Researcher: The target is UPF0237 protein DIP1286 from Corynebacterium diphtheriae.

Target sequence: MFAIISVTGADHTGIIAAVATKCADLGVNINNVSQTIMDGYFTMILHVSFDDSATDIATIQESMADVEKDQNLVIRIQSQAIFDAMNII

Starting minibinder: SKEDKELIKMLKKYRKETKKLYKKAKTKEAKKFAKFILANINYIIKNPDEAESVEAEEKYILSLIKFLKIMIKKNQ

Folding the sequences together gives this model.
């Protein structure tokens, strides 16, 4: 299954490491990363894949809540299907 | 439901704002990001039962709009 993870917040050391470590713990493979920092504000968009028999979007979203709290970020996981028709990601 | 109606009303408000920011944006990057925001909004309007809450969706959409406003400010 393919999904998009969006990460936003104030820029600080360790954001990418925290998100990537959680992805690894969940068995979520990172296929592509687009990252931008402007005016101290961080945004990152991850194209990811995972085995939908092992986990799902709801579980990944719940697990990322710890990263959101610990890193002071806003993180959303969504099916890639919602973006494919628009050629955005 | 009543929460779905509240959610859709809030999202339509931010959709209007994001469309204005799209027109204001001068760069391909800012226009692409505005379209990403619009895709997120339109998806939840069509699938309101997939939202955790009105508050959670608002927090998410506002975080994206904040970044878009920074992109537009820095590139103009």
């Amino acid at each position: 299954m393919f999904a998009i993870i969006s990460v936003t917040g104030a820029d600080h050391t360790g954001i990418i490491a925290a998100v990537a470590t959680k992805c690894a713990d969940l068995g979520v493979n990172i296929n592509n990363v687009s990252q931008t920092i402007m005016d101290g504000y961080f945004t990152m968009i991850l194209h990811v894949s995972f085995d939908d028999s092992a986990t799902d979007i709801a579980t990944i979203q719940e697990s990322m809540a710890d990263v959101e709290k610990d890193q002071n970020l806003v993180i959303r996981i969504q099916s890639q299907a919602i973006f494919d028709a628009m050629n955005i990601i | 439901s009543k929460e779905d109606k509240e959610l859709i009303k809030m999202l339509k408000k931010y959709r209007k704002e994001t469309k204005k920011l799209y027109k204001k944006a001068k760069t391909k990057e800012a226009k692409k990001f505005a379209k990403f925001i619009l895709a997120n909004i339109n998806y939840i309007i069509k699938n309101p039962d997939e939202a955790e809450s009105v508050e959670a969706e608002e927090k998410y959409i506002l975080s994206l709009i904040k970044f878009l406003k920074i992109m537009i400010k820095k590139n103009q």

Modeller: All structures and binding changes here are computed predictions, not experimental observations.

Researcher: Is there any binding benefit from F33H with F67M?

Modeller: Yes, a large predicted benefit, and both carry forward. On binder helix 3, Met67 keeps the phenylalanine's contacts with target Thr36, Tyr41 and Thr43, trading Met38 for Phe42. On helix 2, His33 still grazes target Thr43 but leaves Ile45. Flexible methionine may fit this surface better than a rigid ring, though neither edit is isolated.

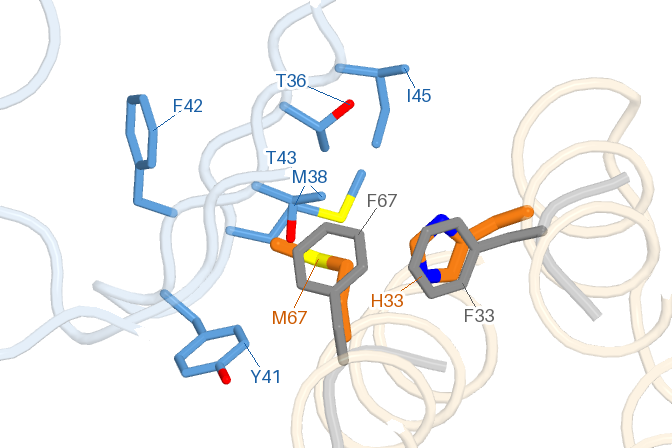
F67M and F33H near target Thr36, Tyr41 and Thr43, with old side chains gray, new ones orange and target residues blue. The close-ups each come from a single predicted structure, whose polar contacts are dashed; the text follows the consensus of the predictions, so the two can differ.

Researcher: Is K59L expected to increase affinity?

Modeller: No, a decrease is expected, so Lys59 stays on helix 3. Either side chain rests against target Val74, but with leucine, binder Lys74 loses its salt bridge to target Asp39, and binder Met71 leaves target Met38. Those distant losses may explain the decline.

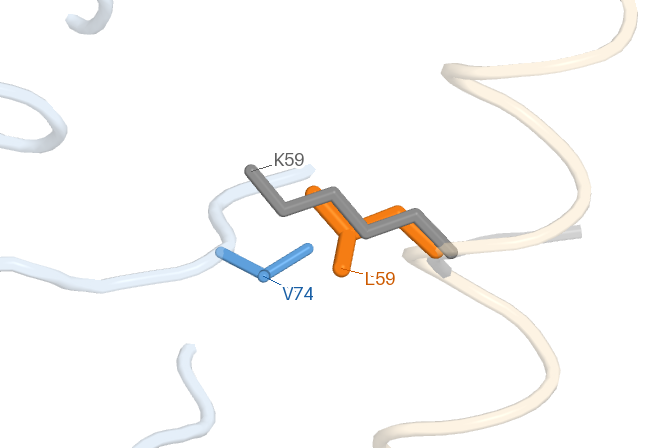
K59L beside target Val74.

Researcher: Should K32D and E52L go into affinity maturation?

Modeller: Yes, they seem to boost predicted binding, and both are kept. Binder loop residue Glu52 has no stable partner, whereas Leu52 lies against target Gln61 and Arg76, plausibly using their hydrocarbon stretches. Position 32 on helix 2 makes no lasting contact either way, so leucine is the likelier contributor.

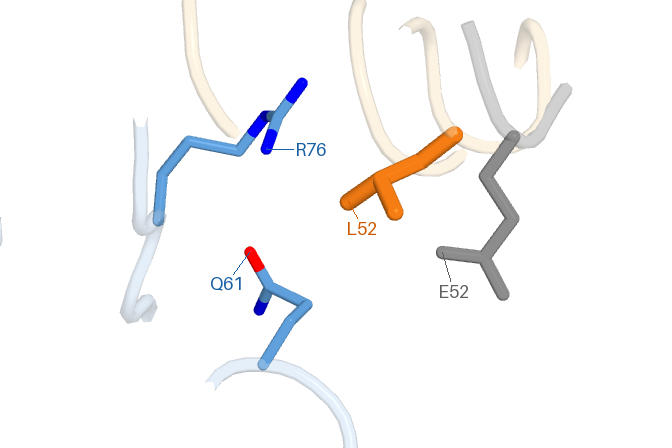
E52L with target Gln61 and Arg76.

Researcher: My colleague thinks the design with E6K, A39G, N40T and N75S binds more poorly than the best design so far. Is that true?

Modeller: No, it is predicted to bind slightly more strongly, so all four stay. On helix 2, Thr40 keeps asparagine's hydrogen bond to target Gln78 and adds packing there, while Gly39 loosens contact with target Ala85 and Met86. Binder position 6, on helix 1, remains unengaged, and position 75, on helix 3, loses a faint touch on target Met38. The credit cannot be assigned to one edit.

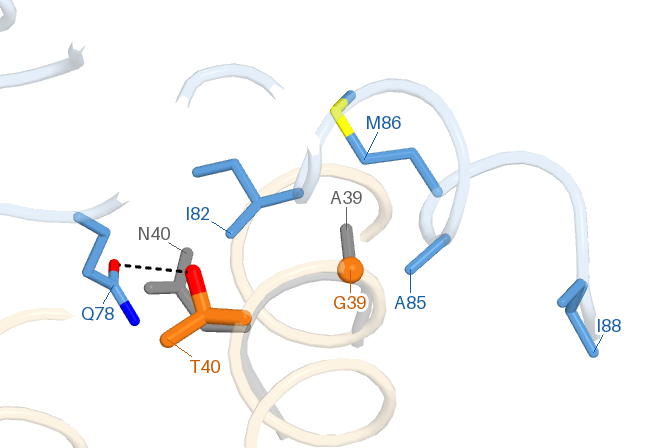
A39G and N40T near target Gln78, Ala85 and Met86.

Researcher: Would you expect G39A and T40N to help the binder engage?

Modeller: No, modelled engagement seems unaffected, so Gly39 and Thr40 remain. Alanine restores closer contact with target Ala85 and Met86, while asparagine keeps the hydrogen bond to target Gln78 without the packing. These changes may offset each other.

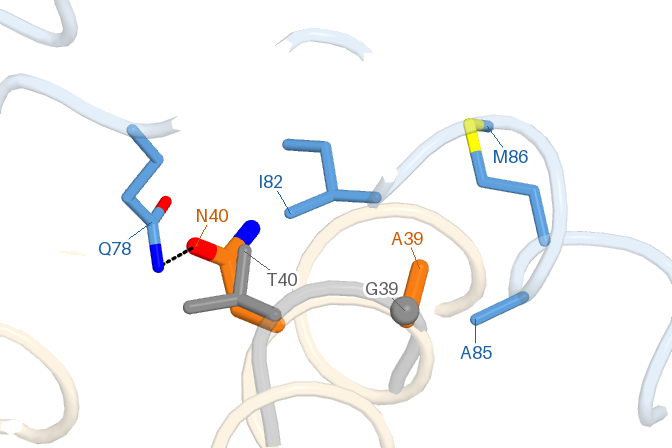
G39A and T40N near target Gln78, Ala85 and Met86.

Researcher: Is M67Y with M71T harmful or helpful?

Modeller: Harmful, by prediction, so helix 3 keeps both methionines. Tyr67 forms hydrogen bonds to target Ser34 and the Gln35 backbone but leaves Met38 and Tyr41. Thr71 loses methionine's hold on target Thr36 and Met38, and the binder shifts. The new polar bonds apparently fail to repay the lost packing.

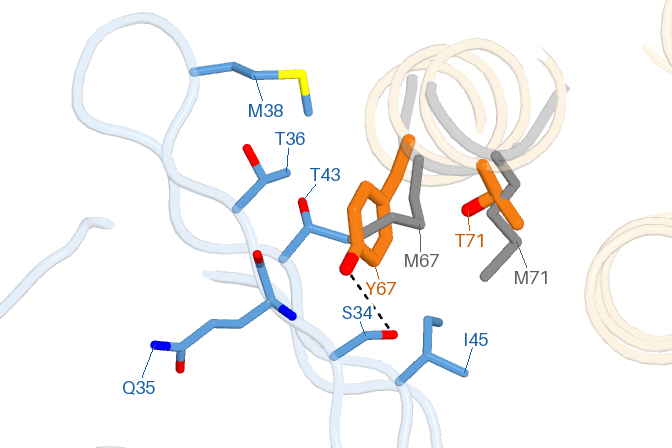
M67Y and M71T near target Ser34, Gln35, Thr36 and Met38, with the old binder overlaid on the new pose.

Researcher: Does I44Q bring any binding benefit?

Modeller: Yes, a slight predicted benefit, and it is kept. On helix 2, Ile44 only brushes target Gln78, and Gln44 brushes Arg76 too. A polar side chain may suit these polar neighbours, but the contacts do not clearly explain the gain.

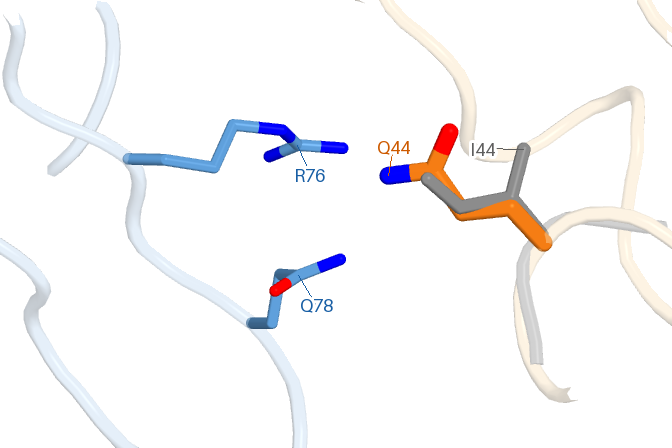
I44Q beside target Arg76 and Gln78.

Researcher: With binder Gln44 in place, are G39A and T40N expected to increase affinity?

Modeller: No, essentially no change is expected, and neither is adopted. Ala39 firms up glycine's light contact with target Met86, and either residue at binder position 40 hydrogen-bonds to target Gln78. Both pairings seem tolerated.

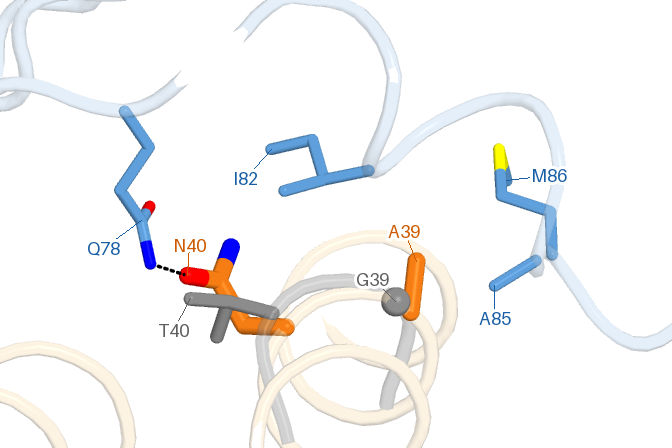
G39A and T40N with target Gln78 and Met86.

Researcher: Should Y60F go into affinity maturation?

Modeller: Yes, it improves predicted binding and joins the best design so far. On helix 3, Phe60 gives up tyrosine's hydrogen bonds to target Ser6 and Gln78, yet still sits against Ser6, Val74 and Arg76, and now Gln78. The ring seems to be what matters: the hydroxyl's bonds may not cover the cost of removing it from water.

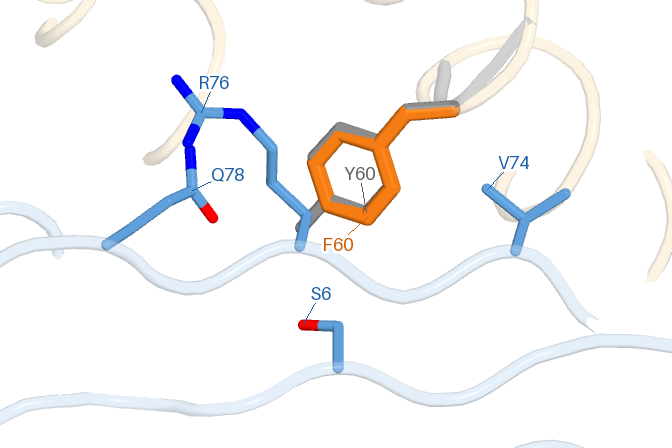
Y60F among target Ser6, Val74, Arg76 and Gln78.

Researcher: My colleague thinks K35A with F36E binds more poorly than the best design so far. What is your opinion?

Modeller: The prediction agrees: far more poorly, so both are dropped. On helix 2, Phe36 nestles among target Ile4, Ile45, Ile82, Phe83 and Met86, while Glu36 only skims part of that hydrophobic patch. Binder position 35 switches from target Ile89 to Ile88. Replacing a ring with a charge in such oily surroundings is probably the main cost.

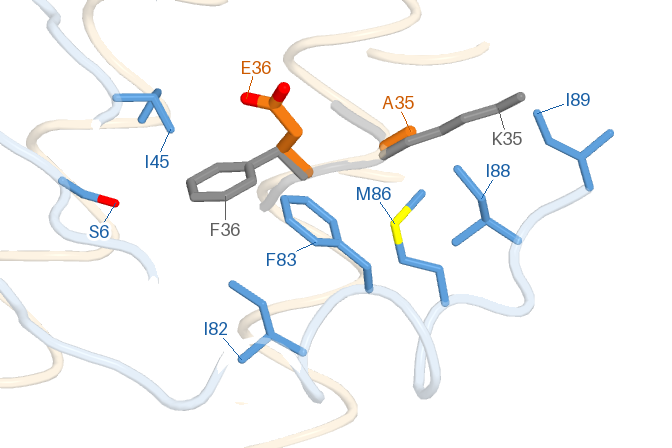
F36E and K35A near target Ile45, Phe83, Met86, Ile88 and Ile89.

Researcher: Would you expect K59I, F60I, S63I and I70D to help engagement?

Modeller: No, they are predicted to hinder it greatly, and none is kept. The binder cannot be placed reliably, so its new contacts are unknown. These helix 3 edits replace Lys59 beside target Val74, the Phe60 ring, the Ser63 hydroxyl near target Thr8, and Ile70 against target Met38, Asp39 and Tyr41. Binder Asp70 might also repel target Asp39, but the causes cannot be separated.

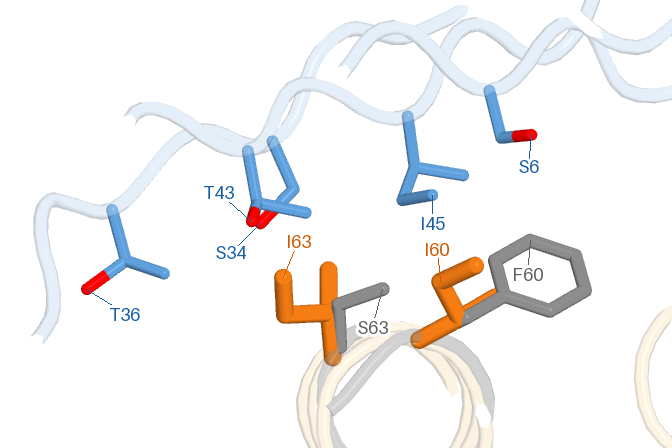
S63I and F60I near target Ser6, Thr43 and Ile45, with the old binder overlaid on the new pose.

Researcher: Is Y22L harmful or helpful?

Modeller: Neither, as modelled, so Tyr22 stays. From helix 1 it reaches target Ile89, while leucine finds no steady partner. That contact with the target's tail seems dispensable.

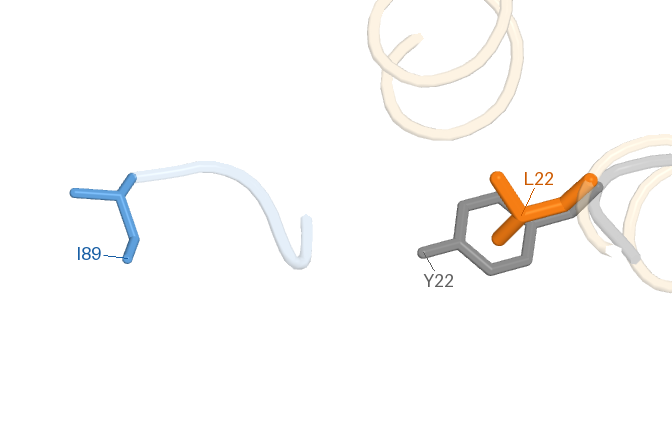
Y22L beside target Ile89.

Researcher: Any binding benefit from G39W with N42I?

Modeller: None. The pair is a large predicted liability and is discarded. On helix 2, Trp39 presses against target Ala85, Met86 and Ile89, where glycine makes only light contact. Ile42 loses asparagine's hydrogen bond to the target's Ala85 backbone and its contact with Ile88. Crowding, the lost bond or both could be responsible.

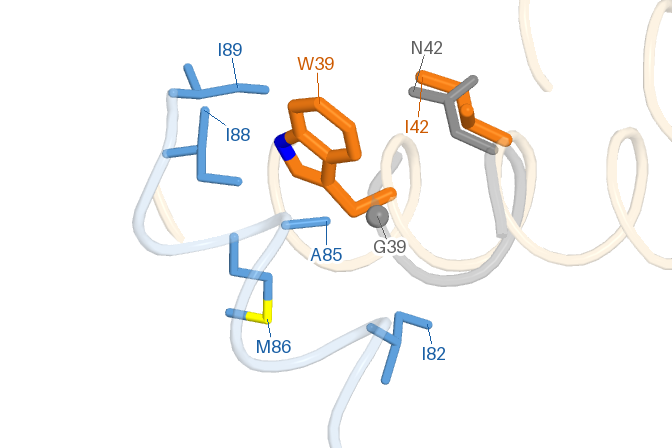
G39W and N42I near target Ala85, Met86, Ile88 and Ile89.

Researcher: Are G39A and M67F expected to increase affinity?

Modeller: No, a large decrease is expected, so neither is adopted. Ala39 again meets target Met86. Phe67 touches the same target residues as methionine, but binder Glu29 and Glu50 lose hydrogen bonds to target Thr36 and Arg76, respectively. Since G39A is tolerated alongside T40N, suspicion falls on the rigid ring, which may disturb how the binder sits.

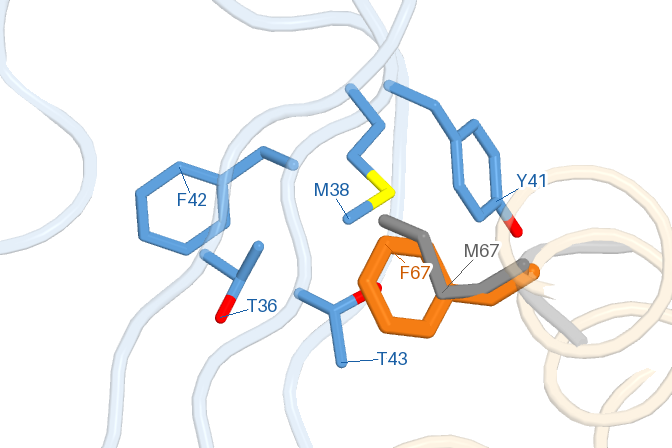
M67F among target Thr36, Met38, Tyr41 and Thr43.

Researcher: Which design is best overall?

Modeller: The one carrying E6K, K32D, F33H, A39G, N40T, I44Q, E52L, Y60F, F67M and N75S. It is predicted to bind far better than the start, with a confidently modelled interface.

Final sequence: SKEDKKLIKMLKKYRKETKKLYKKAKTKEAKDHAKFILGTINYQIKNPDEALSVEAEEKFILSLIKMLKIMIKKSQ

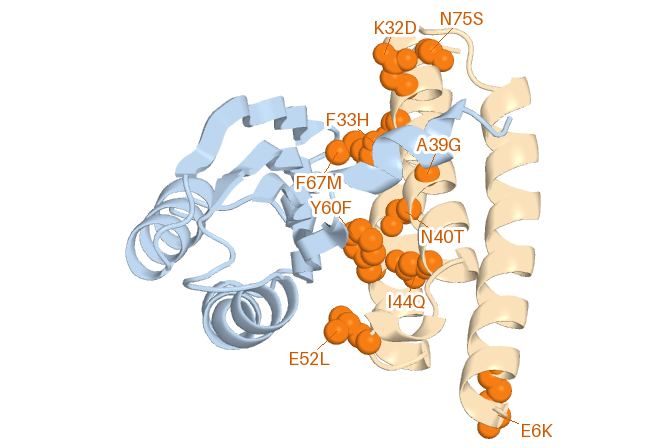
The final complex, with the target pale blue, the binder pale orange and side chains that differ from the start as orange spheres.

Researcher: What does this target want from a binder?

Modeller: The predictions favor well-fitted hydrophobic side chains: binder Phe36 in the patch around target Ile45 and Phe83, Phe60 against target Val74 and Arg76, Leu52 beside target Gln61, and flexible Met67 and Met71 over target Thr36 and Met38. Around these, they favor keeping binder Lys59 and Ile70, a small residue at 39, and hydrogen-bonding residues at 40, 42 and 63 facing target Gln78, Ala85 and Thr8.

They disfavor leucine at binder position 59 and tyrosine at 60. Less certainly, because the edits come in groups, they disfavor acidic residues at 36 or 70, bulk at 39, aromatic rings at 67 and a short side chain at 71.